Designing a minibinder against serotonin N-acetyltransferase

Target, serotonin N-acetyltransferase from Lophotrochozoa (possibly one domain of it): MYTFDYLDIRPLHKDDINVAFDLEIEGYPEDEAATYDILNYRHTEAPELNRGCFHGDELIGFVSATRYHEDTLKDEAMNMHIPNGESVCIHSVCVKESRRRQGVATHMLKEFINYVKHEEKDAHRILLICKSKLIPLYTRAGFIFKCKSNVVHGKETWYELEVQLKSRENCEELTYNGY

Starting binder, 69 residues: NEIIEEVRSILRELLGNEEFQRIMEEYGDDFEEGEDFFSEDFIESLDDPELRELLRRFFRLIERLQALQ

Structure prediction before any mutation:
């Protein structure tokens, strides 16, 4: 807690997208990194779900996400934002190389989960896909292992993890019985 | 399904392991796509033989899951 009082987490501004793209290509292999156009699209369509971590005025990390209507992260979710979709899909978690191994990524993830829980109250779940070596790290951040992903992205196999925020069955049963 | 529950069980044991907790606290849980954080070289560098075995069991289950595709 006290180790991060100096960091400010807030939505990216349009002027931040160039630096966010630099962090993206620094953090992901060429065949996995989002393009500038995709990052700009996600920010434009879902500004509150594309959040930066700032030290003073310097952007040192970010989380990029969009909404999706299904309860699993499919290929389609990688390229589009579906307003009012029940799932929040995280696509990028990036930290500036000089700031890595200091807990910043986990801090950003926990703050993102907290933001969605309190400010995106219609969201039922948060989804992501990651490589097998990162499953323990995301599990420590609060995600639960769900399944092998069918998404084709780069050359590696990906795995889907989830934070559940609402019970889908309970909500649907109440709505059904009400009308 | 039994493989998914085994993976979840091993992950719970990892989260309870003292050396794993210290590693995560010390390195601050900084992770990024493409880092070889749990490579064989890294696993061999760990002090706790229980932790080394947990990580190897985890990756063996992942390999089985890949093969069941």
């Amino acid at each position: 807690m006290y180790t991060f009082d100096y960091l400010d987490i807030r939505p990216l501004h349009k002027d931040d997208i160039n630096v966010a793209f630099d962090l993206e290509i620094e953090g992901y292999p060429e065949d996995e990194a989002a393009t500038y156009d995709i990052l700009n699209y996600r920010h434009t369509e879902a500004p509150e779900l594309n959040r930066g971590c700032f030290h003073g005025d310097e952007l040192i990390g970010f989380v990029s996400a969009t909404r999706y209507h299904e309860d699993t992260l499919k290929d389609e979710a990688m390229n589009m934002h579906i307003p009012n979709g029940e799932s929040v899909c995280i696509h990028s978690v990036c930290v500036k190389e000089s700031r890595r191994r200091q807990g910043v990524a986990t801090h950003m993830l926990k703050e993102f989960i907290n933001y969605v829980k309190h400010e995106e109250k219609d969201a039922h779940r948060i989804l992501l896909i990651c490589k097998s070596k990162l499953i323990p790290l995301y599990t420590r951040a609060g995600f639960i292992f769900k399944c092998k992903s069918n998404v084709v992205h780069g050359k590696e196999t990906w795995y889907e993890l989830e934070v559940q925020l609402k019970s889908r069955e309970n909500c649907e049963e109440l709505t059904y019985n009400g009308y | 399904n039994e493989i998914i529950e085994e993976v979840r069980s091993i992950l719970r044991e990892l989260l309870g392991n003292e050396e794993f907790q210290r590693i995560m606290e010390e390195y601050g849980d900084d992770f990024e796509e493409g880092e070889d954080f749990f490579s064989e070289d890294f696993i061999e560098s760990l002090d706790d033989p229980e932790l080394r075995e947990l990580l190897r069991r985890f990756f063996r289950l992942i390999e089985r899951l890949q093969a069941l595709q």

The site on the target includes a helical stretch from Ser132 to Arg140, strand residues Ile144 to Lys148 and Tyr159, and a loop from Arg100 to Gly103 that leads into a helix. Gly27, Tyr28 and the strand from Val93 to Val95 lie nearby.

All structures here are computer models, and their effects on binding are predicted, not measured. Each mutant is built on and compared with the incumbent, the best design so far, and its swaps are kept only if it takes that place.

1. What does F38M/Q69H do to the starting binder? Prediction: binding is unchanged. In a binder loop, Phe38 rests on the target's Pro136, whereas methionine lies against Lys133. At the binder's end, histidine loses the faint touch of Gln69 on the target's Lys148. Neither original side chain seems essential.

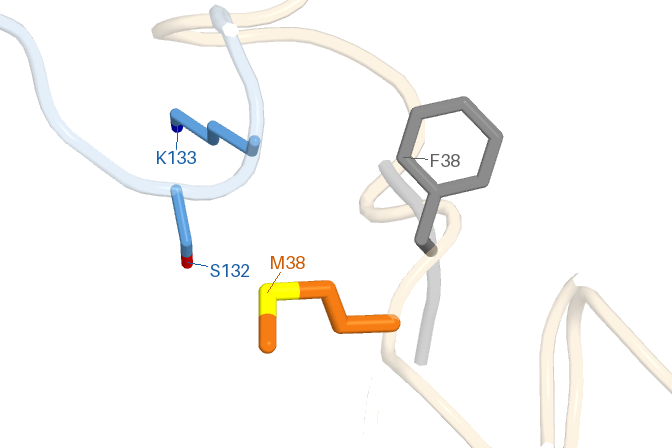
F38M beside target Ser132 and Lys133, with the old binder overlaid on the new pose, the old side chain gray, the new one orange and target residues blue. These views use one predicted model apiece and draw its polar contacts as dashes; some don't hold up in repeat predictions, and the text doesn't count them.

2. How does M24I/F38L compare? Prediction: affinity increases, and this mutant becomes the incumbent. Ile24 in helix 2 packs against the target's Leu137 and Arg140, as methionine did, while Leu38 gives up Pro136 and only grazes Lys133. The stiffer, branched isoleucine may suit this patch, but the contacts show no clear source of the gain, and neither swap is tested alone.

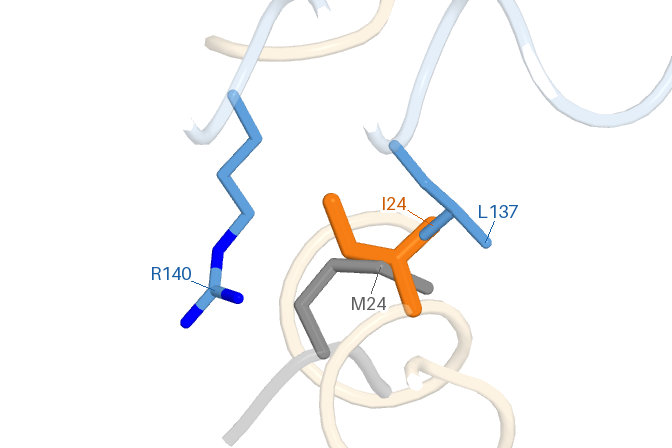
M24I with target Leu137 and Arg140.

3. What follows from L15E/L68H? Prediction: a loss of affinity. Leu15 in helix 1 lies against the target's Thr139 and Arg140, which glutamate scarcely reaches. Binder position 68 keeps its backbone hydrogen bond to the target's Lys148, so lost nonpolar packing at 15 is the likelier cause.

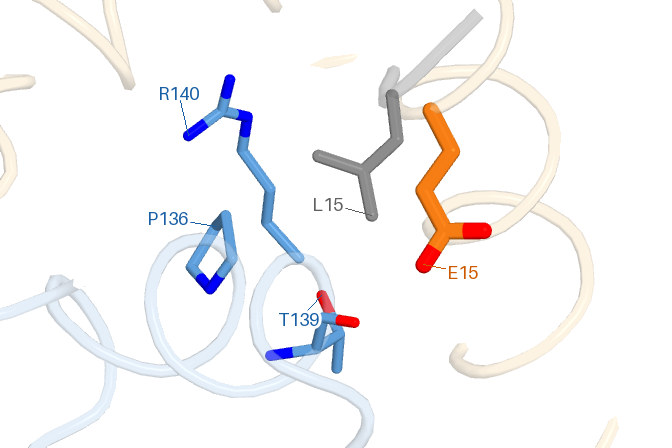
L15E with target Pro136, Thr139 and Arg140.

4. Does F20M/Q66K change the outlook? Prediction: the calculation has no real preference. Methionine in helix 2 covers the target's Pro136 as Phe20 does, suggesting that a ring is optional there. In helix 4, Lys66 stays against the target's Thr157 and trades glutamine's hydrogen bond to Tyr159 for a backbone bond to Lys148.

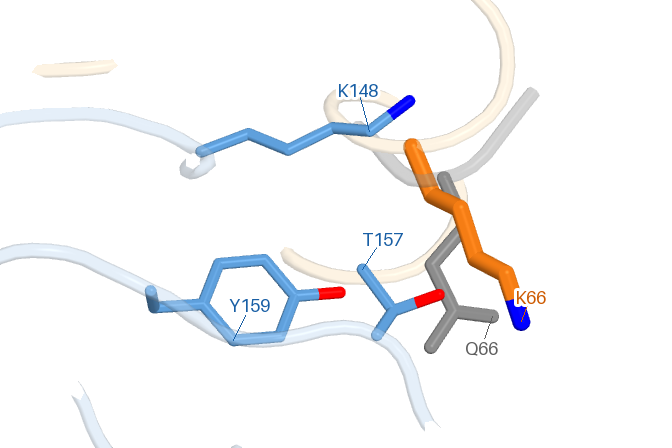
Q66K with target Lys148, Thr157 and Tyr159.

5. How does D29E/I62L fare? Prediction: binding is reduced. The binder's loop residue Asp29 hydrogen-bonds to the backbone of target Gly103, Val104 and Ala105, at a helix start where exposed NH groups welcome a carboxylate. The longer glutamate bonds to Arg101 in place of Gly103. In helix 4, Leu62 leaves the target's Ser132 for Ile135 and Phe145, keeping Tyr159. Either shift could be responsible.

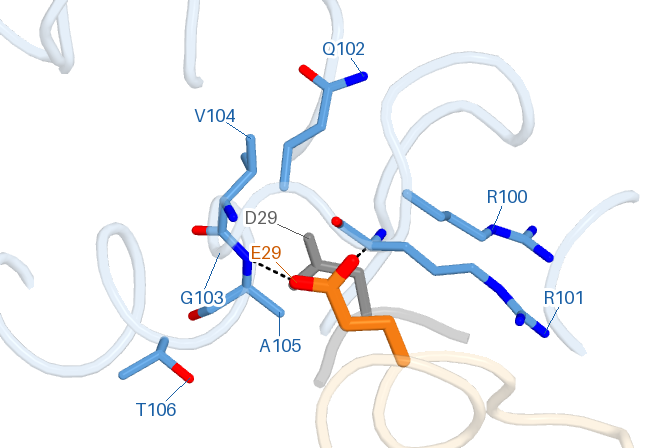
D29E with the target stretch from Arg100 to Thr106.

6. What is expected of E25Y/F37V? Prediction: the calculation disfavors it. Tyrosine in helix 2 gives up the salt bridge from Glu25 to the target's Arg140 and contacts Tyr2 instead. In the binder's loop, valine loses the packing of Phe37 on the target's Leu137. Both losses plausibly contribute.

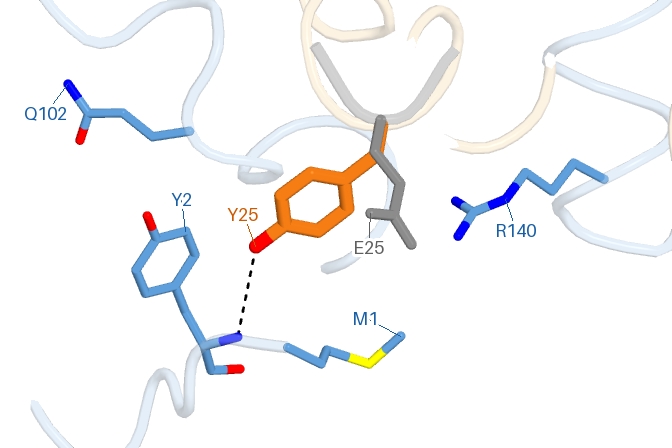
E25Y with target Met1, Tyr2, Gln102 and Arg140.

7. Where does L15D/D30E lead? Prediction: affinity decreases. Asp15 forms a salt bridge with the target's Arg140 but lacks leucine's packing. In the binder's loop, Glu30 barely meets the target, whereas aspartate sits against Arg100 and Arg101. The new charge pair apparently cannot repay the lost contact.

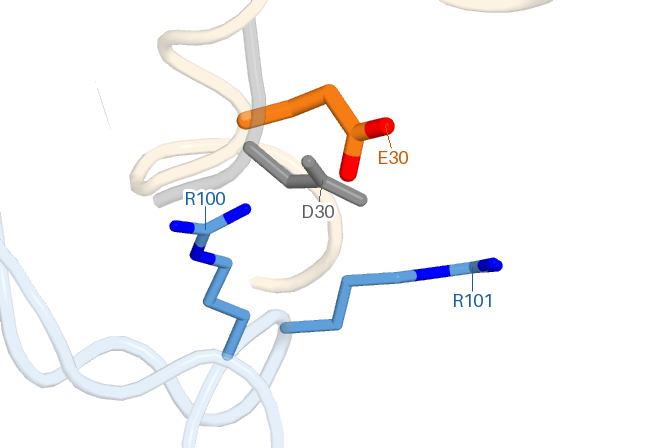
D30E with target Arg100 and Arg101.

8. What about L15N/E25Q? Prediction: binding is reduced. Asn15 only brushes the target's Pro136, Thr139 and Arg140, and neutral Gln25 cannot keep the salt bridge to Arg140. Acidic and neutral polar residues at binder position 15 both accompany losses, hinting that it needs a nonpolar side chain, though each comes with a second swap.

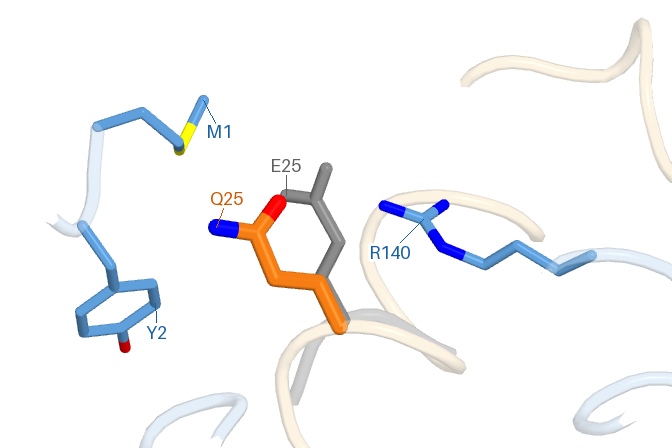
E25Q with target Met1, Tyr2 and Arg140.

9. How does the calculation treat E26N/F58Y? Prediction: affinity stays about level. Position 26 in helix 2 hardly touches the target's Arg101 either way. In helix 4, Tyr58 exchanges phenylalanine's packing on target Ile135 and Pro136 for a hydrogen bond to the Ser132 backbone, possibly an even trade.

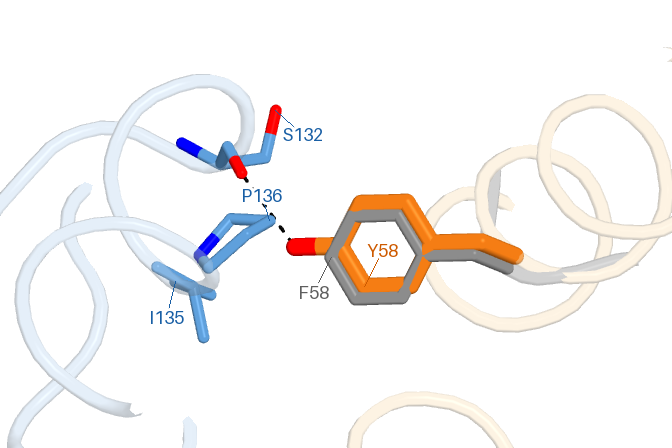
F58Y with target Ser132, Ile135 and Pro136.

10. What does F37T/I62F bring? Prediction: a loss of affinity. The binder's Thr37, like valine earlier, fails to pack on the target's Leu137. Phe62 adds target Ile135 and Phe145 to isoleucine's partners, Ser132 and Tyr159. Touching more residues evidently need not mean a better fit, although the cost could lie at either position.

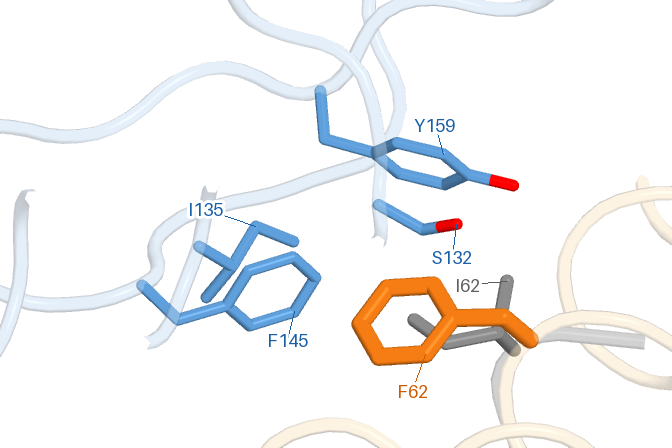
I62F with target Ser132, Ile135, Phe145 and Tyr159.

11. How does L11P/E26D perform? Prediction: affinity decreases sharply. Leu11 in helix 1 packs on the target's Ile135 and Pro136, while proline meets Ile135 and Thr139. Proline lacks the backbone NH that a helix needs, so distortion is a likely cause. The binder's Asp26 gains a backbone hydrogen bond to the target's Arg101, but its Glu32 comes close to the like-charged Glu32 of the target.

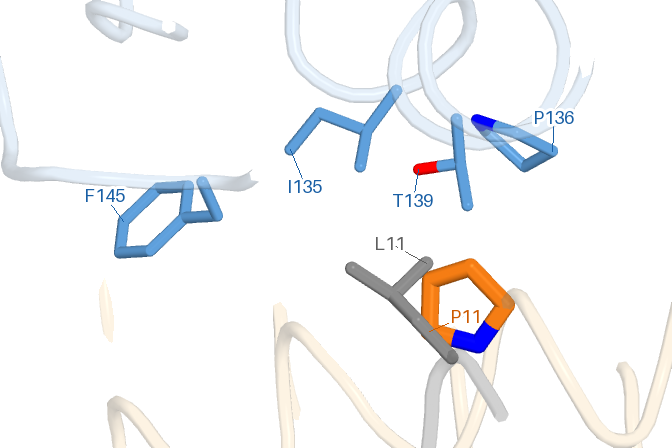
L11P with target Ile135, Pro136, Thr139 and Phe145.

12. What happens with D29L/Q66K? Prediction: binding is essentially unchanged. The binder's Leu29 abandons aspartate's hydrogen bonds and packs among the target's Ala105, Leu109, Leu137 and Tyr138, while Lys66 behaves as before. Nonpolar contact appears able to stand in for the polar bonds.

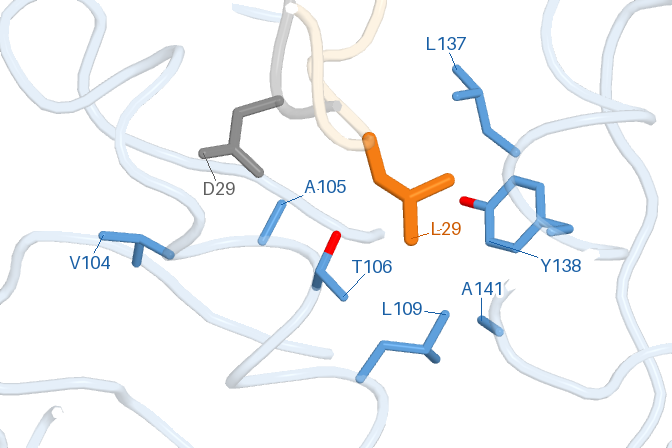
D29L with target residues including Ala105, Leu109, Leu137 and Tyr138.

13. What is the effect of F31E/F58H? Prediction: the mutant is disfavored. The binder's loop residue Phe31 lies on the target's Leu134 and Leu137, whereas glutamate meets Tyr28 and Leu134, bringing charge to a greasy surface. His58 makes no lasting contact, offering neither phenylalanine's packing nor tyrosine's hydrogen bond. Either swap could account for the drop.

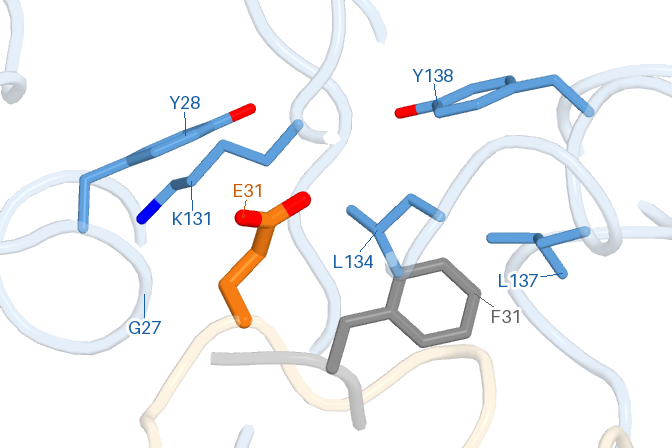
F31E with target residues including Tyr28, Leu134 and Leu137.

14. Does E33S/S39T make a difference? Prediction: there is no appreciable gain or loss. In the binder's loop, Ser33 loses glutamate's salt bridge to the target's Arg100, and position 39 skims Lys133 with either side chain. That bridge seems dispensable, perhaps because water competes for it.

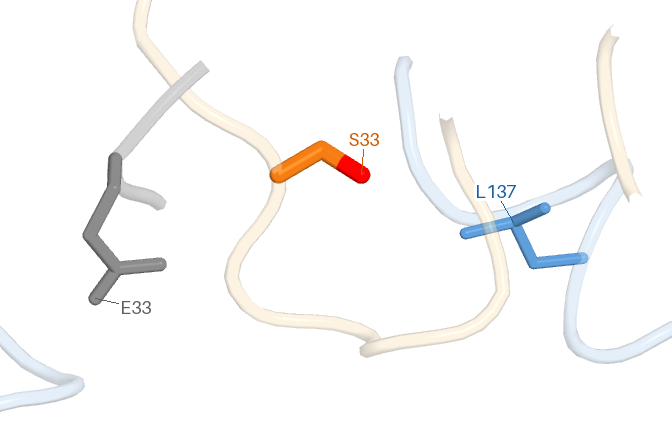
E33S with target Leu137, the old binder overlaid on the new pose.

15. How does F31P/E32H compare? Prediction: binding is improved, and this mutant becomes the incumbent. The binder's Pro31 leaves the target's Leu134 and Leu137 for Val93, Cys94, Val95 and Ala105. Where Glu32 packs only on target Gly27, His32 hydrogen-bonds to the backbones of Gly27 and Val95 and also packs on Tyr28, Cys94 and Arg100. Proline may hold the loop in a shape that seats histidine, but the credit belongs to the pair.

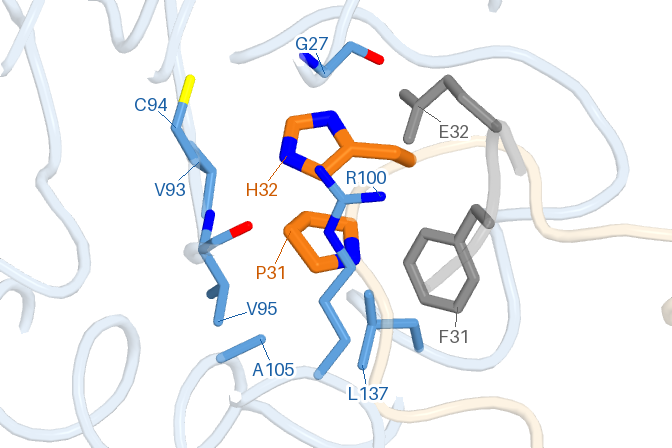
F31P/E32H with target residues including Gly27, Val93, Cys94, Val95, Arg100 and Ala105.

16. What does Q21D/E25D do? Prediction: a large loss of affinity. Position 21 in helix 2 has no stable target contact before or after. The shorter Asp25 loses the salt bridge to the target's Arg140 and lies against Met1. The binder's Leu11 and Phe59 also lose contact with target Pro136 and Lys133, respectively, suggesting a wider disturbance.

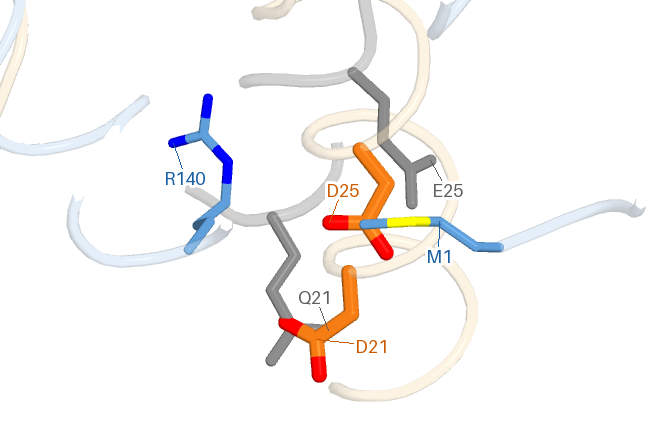
Q21D/E25D with target Met1 and Arg140.

17. What comes of L15M/Q21D? Prediction: binding holds about steady. The binder's Met15 preserves leucine's packing on the target's Thr139 and Arg140 and adds Pro136, consistent with a nonpolar preference. With Glu25 present, the binder's Asp21 now forms a salt bridge to Arg140.

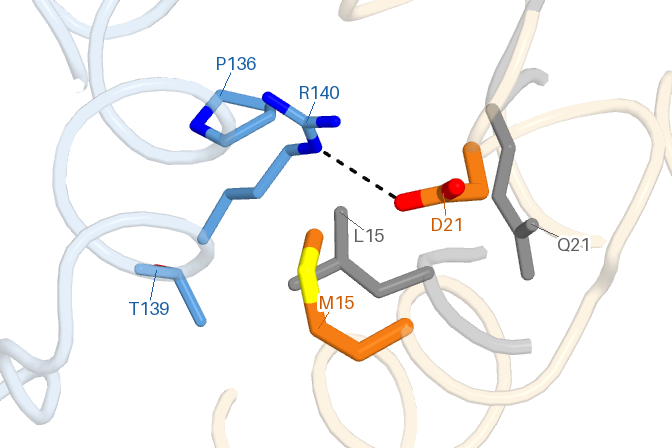
L15M/Q21D with target Pro136, Thr139 and Arg140.

18. How does V7I/E25D fare? Prediction: affinity is about the same. Ile7 in helix 1 packs on the target's Phe145 as valine does, and the binder's Asp25 here keeps the bridge to Arg140. Q21D and E25D are thus each tolerated in other pairings. Their joint penalty may reflect neighboring aspartates repelling each other or weakening helix 2.

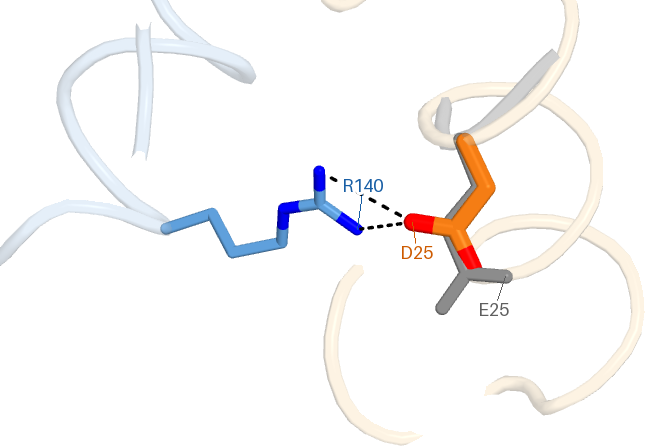
E25D with target Arg140.

The best design is mutant 15, which carries M24I/F31P/E32H/F38L. Its modelled interface is confident, and it is favored over the start by the calculation.

Final binder: NEIIEEVRSILRELLGNEEFQRIIEEYGDDPHEGEDFLSEDFIESLDDPELRELLRRFFRLIERLQALQ

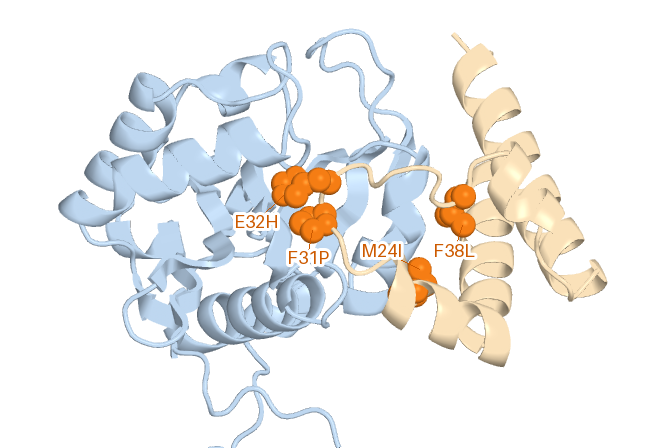
The whole final complex, with the target pale blue, the binder pale orange and side chains that differ from the start as orange spheres.

The predictions favor a nonpolar binder face along the target's Ile135, Pro136, Thr139 and Phe145, supplied by Ile4, Val7, Leu11, Leu15, Phe20 and Ile24. Similar residues are tolerated at binder positions 7, 15 and 20. In helix 4, the binder's Ile62 remains the preferred partner for target Ser132 and Tyr159, and position 58 accepts phenylalanine or tyrosine.

The calculation also favors an acid at binder position 25 that reaches the target's Arg140, and Pro31 with His32 against the target's Val93 to Val95 strand and Gly27. Binder position 29 can use aspartate to bond to the target backbone or leucine to pack nearby.

Because the swaps come in pairs, the cautions are inferences. The predictions argue against proline at binder position 11, polar residues at 15, small residues at 37, leucine or phenylalanine at 62, the F31E/F58H combination, and aspartates at both 21 and 25.